The target is a bacterial plasmid maintenance system killer protein.

Target sequence: MTEECVVRFEFKKKKIEALYTEEKNAHKYPDVVVDNFFDIMSVIDAAENEQELYPLKGLRFEKLSGRRGKEGQSSLRLNNQWRLIVVIKKDAQGKYILIIDIEDYH

The site is mostly helical, centred on the target's stretch from Val34 to Ala46, where acidic side chains lie among hydrophobic and small polar ones. Target Tyr20, Glu23 and the loop from Leu56 to Leu59 complete the surface. The binder is a nanobody, numbered sequentially along its chain rather than by an antibody convention.

Starting design: QVQLQESGGGLVQPGGSLRLSCAASGFGKLKPNMSWVRQAPGEGREWVSSILVKFDATYYADSVKGRFTIARDNVKNTLYLLMDSLKSDDTAVYYCARMLNKNKVKSWGQGTQVTVSS

Computed backbone of the complex, before any changes:
């Protein structure tokens, strides 16, 4: 395989995509949350598949409860209060991670 | 504003070793996610290695895996790149950098020249 074996990801919201590509909208979140978002995105970007994320204890990759979990939503820990919400999706090319939003889980 | 200063480059023979250092000065500190990138003459930037202190994780480009080691001393606020088994293809200016992603560098230093030549 000539390409790197890394998991694909996409963004659901332009606000979060712009944060990732241009660091726009950073003022909407605490500085530490923005720093941790970029750290988590670096981990995702380097992973070969989503299975590599589960054992990383600092991420706390966890399926959400209730309706959101039944819809496939999971969270990754940005800090004690904030979470990155993702869902594992599948298309004709296989599995990928859809980045939904950064949420305050106080 | 953080200022990054690389050092430790030089001329070395193939098979040799070097340790690069990067210090943050002024009022800033190294970010938890730091990287080394390099640029050979007439070429684009190539990501070399990253360290994610919060996740206890290190990453390397395939071209340097097993030969280079990224490390960090948070007490000294210093980032290192230990380079072993150097090859002529490793000749480049090496920069420590804060990257937003693989395609976008937020800030980087002045660089340090590494030349591998017999």
């Amino acid at each position: 395989m000539t390409e790197e074996c890394v998991v694909r990801f996409e963004f659901k919201k332009k606000k979060i995509e712009a944060l990732y590509t241009e660091e726009k909208n950073a003022h909407k979140y605490p500085d530490v949350v923005v720093d941790n978002f970029f750290d988590i995105m670096s981990v995702i970007d380097a992973a070969e598949n989503e299975q590599e994320l589960y054992p990383l204890k600092g991420l706390r990759f966890e399926k959400l409860s209730g309706r959101r979990g039944k819809e496939g939503q999971s969270s990754l820990r940005l800090n004690n209060q904030w979470r990155l919400i993702v869902v594992i999706k599948k298309d004709a090319q296989g599995k990928y991670i859809l980045i939904i939003d950064i949420e305050d889980y106080h | 504003q953080v200022q990054l200063q690389e050092s430790g480059g030089g001329l070395v023979q193939p098979g040799g070793s070097l340790r690069l250092s990067c210090a943050a000065s002024g009022f800033g500190k190294l970010k938890p996610n730091m990287s080394w990138v390099r640029q050979a003459p007439g070429e684009g930037r190539e990501w070399v290695s990253s360290i994610l202190v919060k996740f206890d994780a290190t990453y390397y480009a395939d071209s340097v895996k097993g030969r280079f080691t990224i490390a960090r001393d948070n007490v000294k606020n210093t980032l290192y790149l230990l380079m072993d088994s150097l090859k002529s293809d490793d000749t480049a200016v090496y920069y420590c950098a804060r990257m937003l992603n693989k395609n976008k560098v937020k800030s980087w230093g002045q660089g340090t020249q590494v030349t591998v030549s017999s």

All structures and effects on binding here are computed rather than measured, with each outcome reflecting how a structure prediction model judges the interface. Each round makes a replacement in the baseline, the best design so far, and only improvements carry forward.

## Round 1: P32G

Binder Pro32, in CDR1, only grazes target Asp39. With glycine there, the design ranks far better and becomes the baseline. Gly32 is just as marginal a contact. Binder Lys54 gains packing against target Asp39, while binder Asn33, Phe55 and Arg98 lose contacts with target Ser42, Ile40 and Glu23, respectively. These changes do not explain the gain; glycine may allow a loop shape that proline resists.

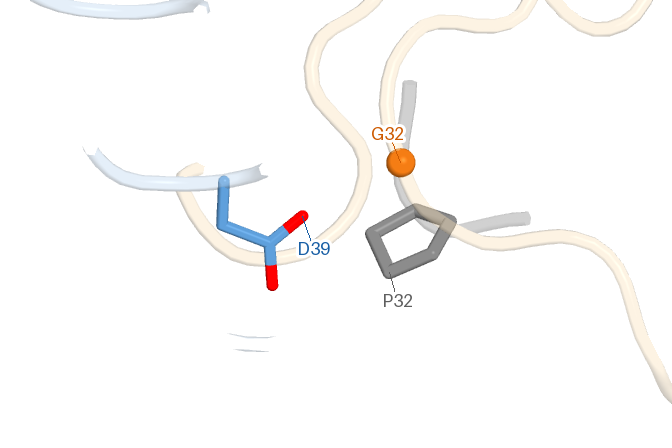
P32G beside target Asp39, with the old binder laid onto the new pose, the old residue gray, the new one orange and the target blue. Each close-up shows one of several predicted models, with close polar atoms joined by dashes; some don't hold up in repeat predictions, and the text doesn't count them.

## Round 2: L52V

In CDR2, binder Leu52 rests against target Ser42 and Val43. The valine variant is a better predicted binder and is carried forward. Val52 keeps both partners and adds target Asp39, while binder Lys54 reaches target Asn36 and binder Phe55 regains target Ile40. Binder Lys31 loses packing against target Asp35. The shorter side chain probably lets CDR2 settle more snugly on the helix.

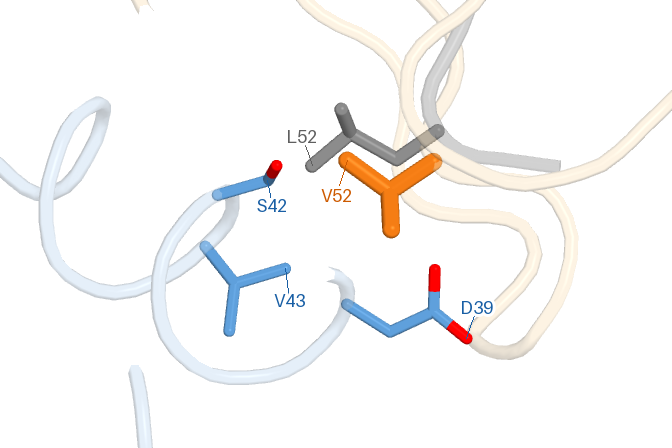
L52V with target Asp39, Ser42 and Val43.

## Round 3: V52N

Binder Val52, lying against target Asp39, Ser42 and Val43, becomes a polar residue of similar size. The design ranks far worse. Asn52 hydrogen-bonds to target Ser42 and the Asp39 backbone and still meets Val43, but binder Lys54 loses its packing with target Asn36. The new bonds may not repay the cost of taking an amide out of water.

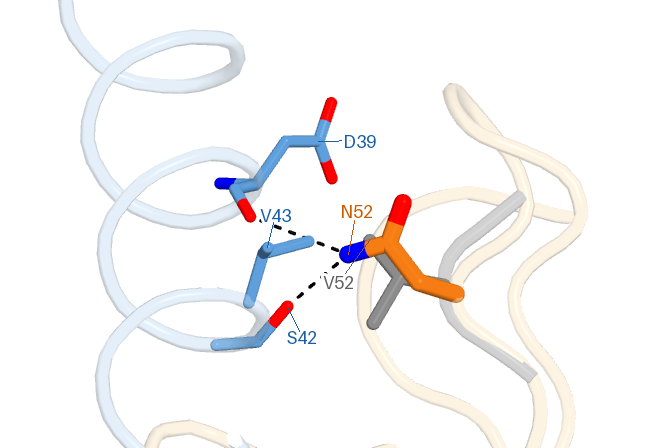
V52N with target Asp39, Ser42 and Val43.

## Round 4: L100G

This replacement removes the CDR3 side chain of binder Leu100, which contacts target Glu23 and Phe38. It is expected to reduce affinity. Gly100 holds no lasting contact and the pose shifts: binder Trp47, Phe55 and Ala57 meet target Met1, Gly58 and Leu56, respectively, while binder Lys102 loses packing with target Asp45. A substantial side chain at position 100 seems to help anchor CDR3.

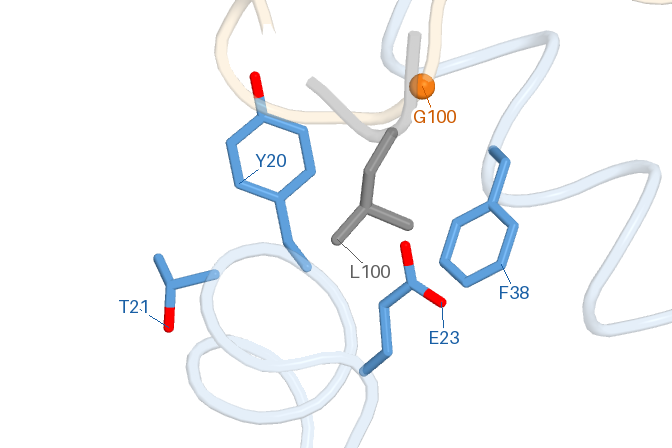
L100G with target Tyr20, Thr21, Glu23 and Phe38.

## Round 5: Y59R

Binder Tyr59, in CDR2, leans on target Ala46. Arginine makes a poorer predicted binder. It still reaches Ala46, so the contacts alone leave the drop unexplained. A flat aromatic ring plausibly covers this nonpolar spot better than a flexible, charged chain.

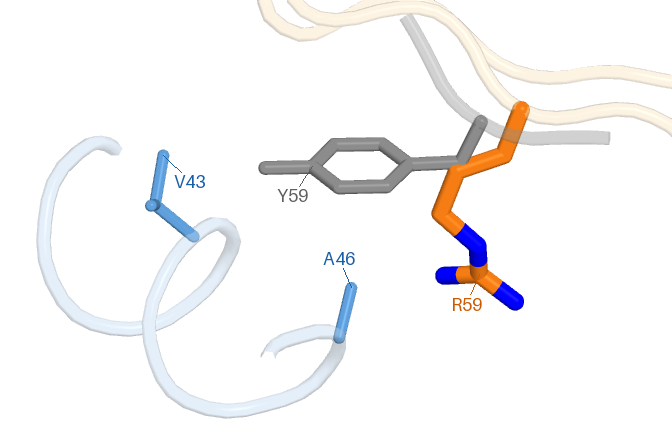
Y59R with target Val43 and Ala46.

## Round 6: K54L

Binder Lys54, also in CDR2, hydrogen-bonds to target Asn36 and lies along Asn36 and Asp39. Leucine is predicted to be tolerated, with no clear gain, so lysine stays. Leu54 keeps the packing and exchanges the Asn36 bond for one from its backbone to target Asp39, while binder Lys31 regains packing with target Asp35. The positive charge appears dispensable here.

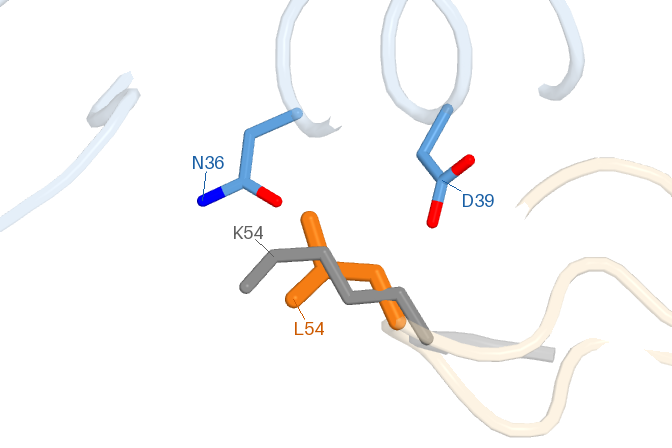
K54L with target Asn36 and Asp39.

## Round 7: L100R

Arginine replaces binder Leu100, which sits against target Glu23 and Phe38. The change is expected to enhance affinity and joins the baseline. Arg100 retains the Phe38 contact and forms salt bridges with target Glu23 and Asp35. Its long stem likely does leucine's job while its charged tip pairs with the acids. Elsewhere, target Ser42 regains a hydrogen bond from binder Asn33 but loses contact with binder Val52. Binder Tyr59 reaches target Val43, and binder Lys106 gives up its bridge to target Glu23.

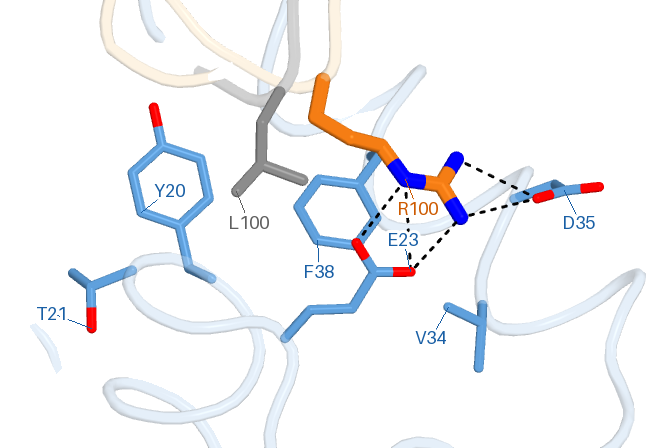
L100R among target residues including Glu23, Asp35 and Phe38.

## Round 8: K102P

Binder Lys102, in CDR3, now makes only glancing contact with target Asp45. The proline variant ranks worse, although Pro102 sits more fully against that aspartate. Contacts do not account for this; proline may constrain the loop unfavorably, or the lost positive charge may matter near an acid.

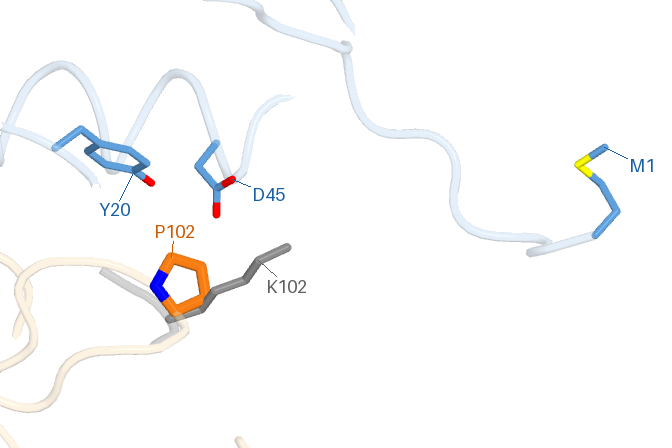
K102P with target Met1, Tyr20 and Asp45.

## Round 9: K31R

In CDR1, binder Lys31 forms a salt bridge with target Asp35. Arginine ranks about the same and is not kept. Arg31 makes the same bridge, suggesting that either basic side chain serves.

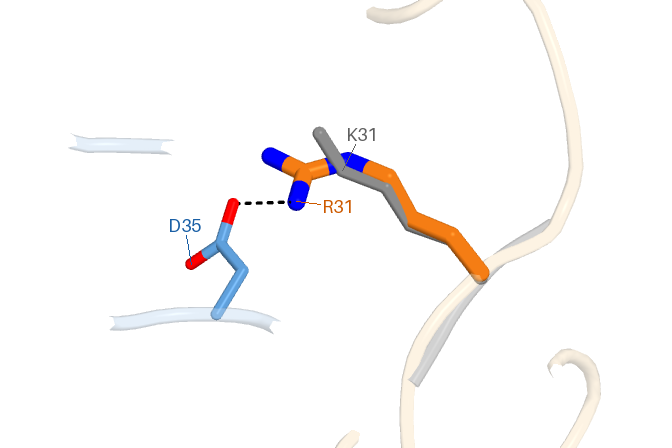
K31R with target Asp35.

## Round 10: G32D

Binder Gly32, which just brushes target Asp39, receives an acidic side chain. This is predicted to be highly damaging. Asp32 finds no stable partner, although binder Asn33 gains a hydrogen bond to target Asp39, and binder Phe55 and Asn101 reach target Gly58 and Phe38, respectively. Losing glycine's backbone freedom and bringing negative charge toward an acidic surface may both contribute.

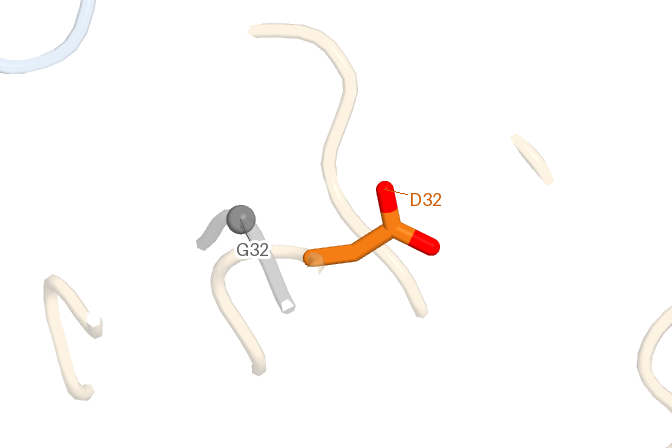
G32D, with the old binder laid onto the new pose and no target residue close enough to draw.

## Round 11: Y59D

Binder Tyr59 now covers both target Val43 and Ala46. With aspartate instead, the design is a far poorer predicted binder. Asp59 keeps only Ala46, and binder Lys54 comes away from target Asn36 and Asp39, while binder Phe55 adds target Gly58. A short, charged group is probably a poor match for this hydrophobic patch.

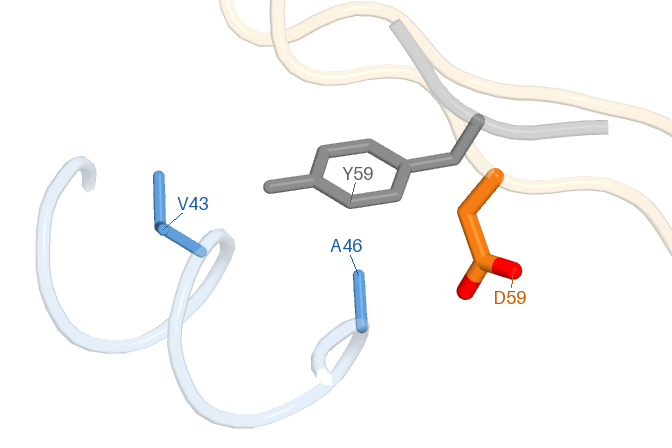
Y59D with target Val43 and Ala46.

## Round 12: V52P

Proline takes the place of binder Val52, which contacts target Asp39 and Val43. The variant ranks far worse. Its placement on the target is too uncertain for contacts to be interpreted. Proline lacks a backbone NH and restricts backbone angles, so it may distort the start of CDR2 despite being small and nonpolar.

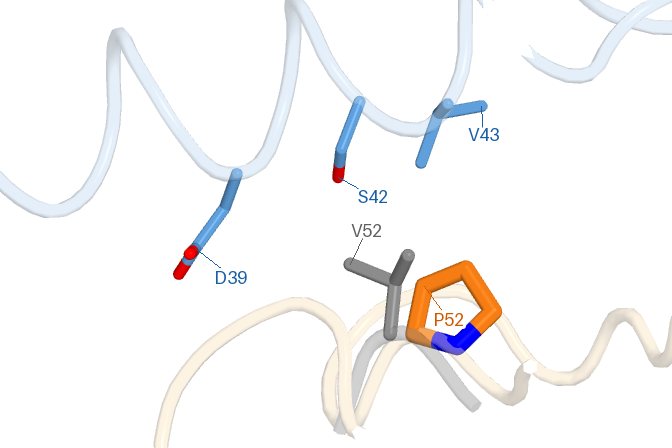
V52P with target Asp39, Ser42 and Val43.

## Round 13: G32N

Binder Gly32, at the fringe of target Asp39, becomes a neutral amide. The replacement is expected to reduce affinity, even though Asn32 hydrogen-bonds to Asp39. Glycine outranks proline, aspartate and asparagine here, which points to a need for flexibility or minimal bulk. Aspartate's larger penalty would fit an added cost from its charge.

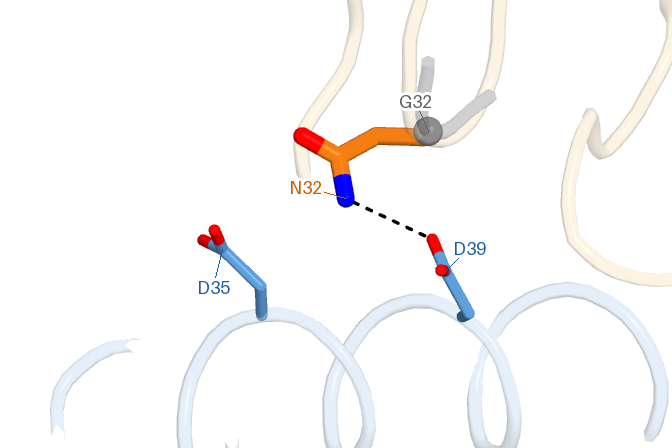
G32N with target Asp35 and Asp39.

## Round 14: K29S

Binder Lys29, in CDR1, has no consistent contact with the target. Serine is predicted to be neutral, and the baseline is unchanged. Ser29 also stays clear of the target, so this side chain probably contributes little to the interface.

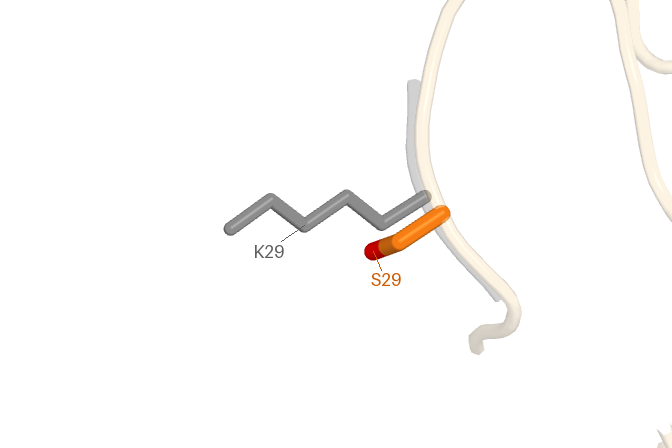
K29S, with no target residue near enough to draw.

## Round 15: Y59A

This replacement removes the ring of binder Tyr59 from target Val43 and Ala46. The design ranks worse. Ala59 scarcely reaches Ala46, and binder Lys54 loses target Asn36 and Asp39. Binder Val52, Phe55 and Arg100 add packing with target Ser42, Gly58 and Glu23, respectively, apparently without compensating. Together with the arginine and aspartate variants, this suggests that the ring's broad surface matters.

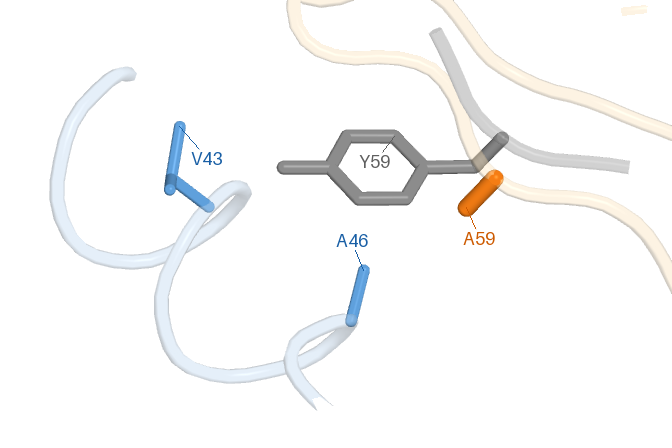
Y59A with target Val43 and Ala46.

## Round 16: K54R

Binder Lys54 runs alongside target Asn36 and Asp39. Arginine leaves the ranking essentially unchanged, and lysine remains. Arg54 keeps both contacts and hydrogen-bonds to the backbone of target Arg77, but also approaches that residue's positive charge. The bond and the repulsion may cancel.

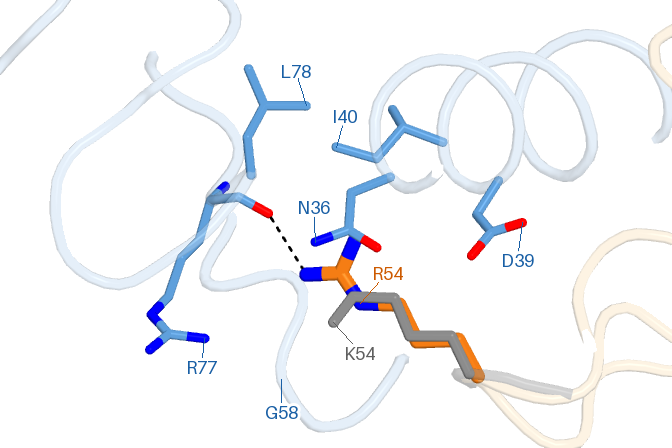
K54R among target residues including Asn36, Asp39 and Arg77.

## Round 17: R100P

Binder Arg100 bridges to target Glu23 and Asp35 and rests on Phe38. Proline is predicted to be damaging. Pro100 keeps Phe38 and makes a backbone hydrogen bond to target Ser42, while binder Lys106 resumes its bridge to target Glu23. The loss of arginine's salt bridges is the likely cost.

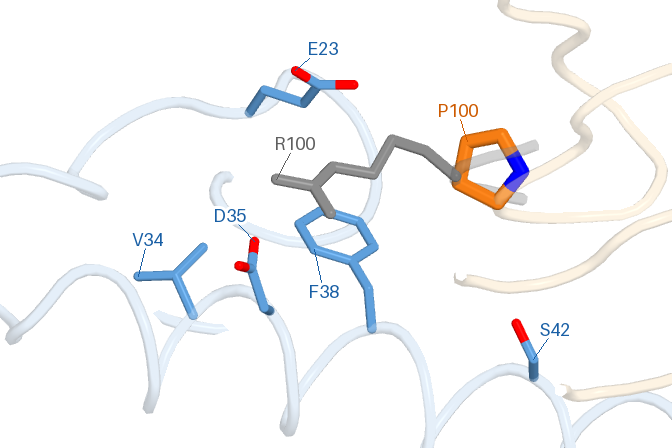
R100P with target Glu23, Val34, Asp35, Phe38 and Ser42.

## Round 18: V52N

Asparagine again replaces binder Val52, now in the baseline carrying Arg100, where the valine touches target Asp39 and Val43. The result is a far poorer predicted binder, this time with no reliable pose from which to read contacts. The penalty in both backgrounds supports a preference for a nonpolar side chain here.

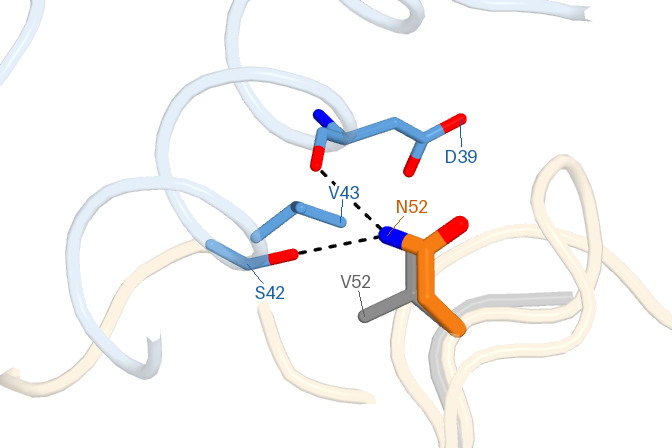
V52N with target Asp39, Ser42 and Val43.

## The best design

The best design of the series is P32G+L52V+L100R, which ranks far better than the start and has a confidently predicted interface.

Final design: QVQLQESGGGLVQPGGSLRLSCAASGFGKLKGNMSWVRQAPGEGREWVSSIVVKFDATYYADSVKGRFTIARDNVKNTLYLLMDSLKSDDTAVYYCARMRNKNKVKSWGQGTQVTVSS

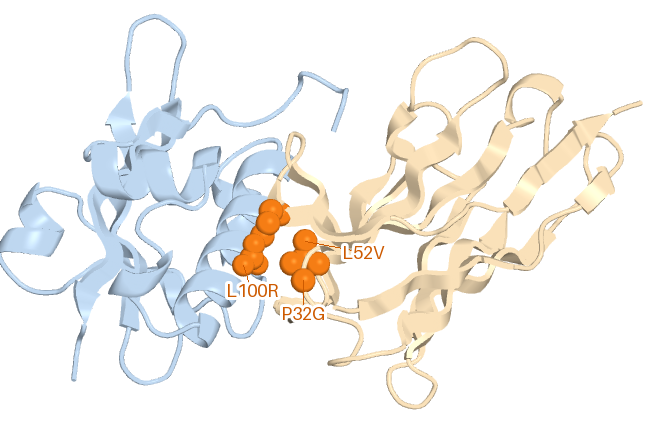
The whole final complex, with the target pale blue, the binder pale orange and the side chains that differ from the start as orange spheres.

## What this target wants

The predictions favor nonpolar packing around target Val43. Binder position 52 does best with compact valine, and position 59 with tyrosine over target Val43 and Ala46. Binder Phe55 spans target Asp39, Ile40, Val43, Leu56 and Leu59, while binder Asn33 and Asn101 hydrogen-bond to target Ser42 and the Tyr20 backbone, respectively. These three binder residues are never replaced, so their value is inferred from contacts alone.

Facing target Glu23 and Asp35, the predictions favor positive charge: arginine at binder position 100, where it also covers target Phe38, and lysine or arginine at 31. Binder position 32 prefers glycine, while 54 accepts lysine, leucine or arginine, and 29 accepts serine.

In the binder, the predictions argue against asparagine at 52, aspartate or asparagine at 32, loss of the ring at 59, glycine at 100, and proline at 32, 52, 100 or 102. An added hydrogen bond is not enough to improve predicted binding when it costs nonpolar fit or loop freedom.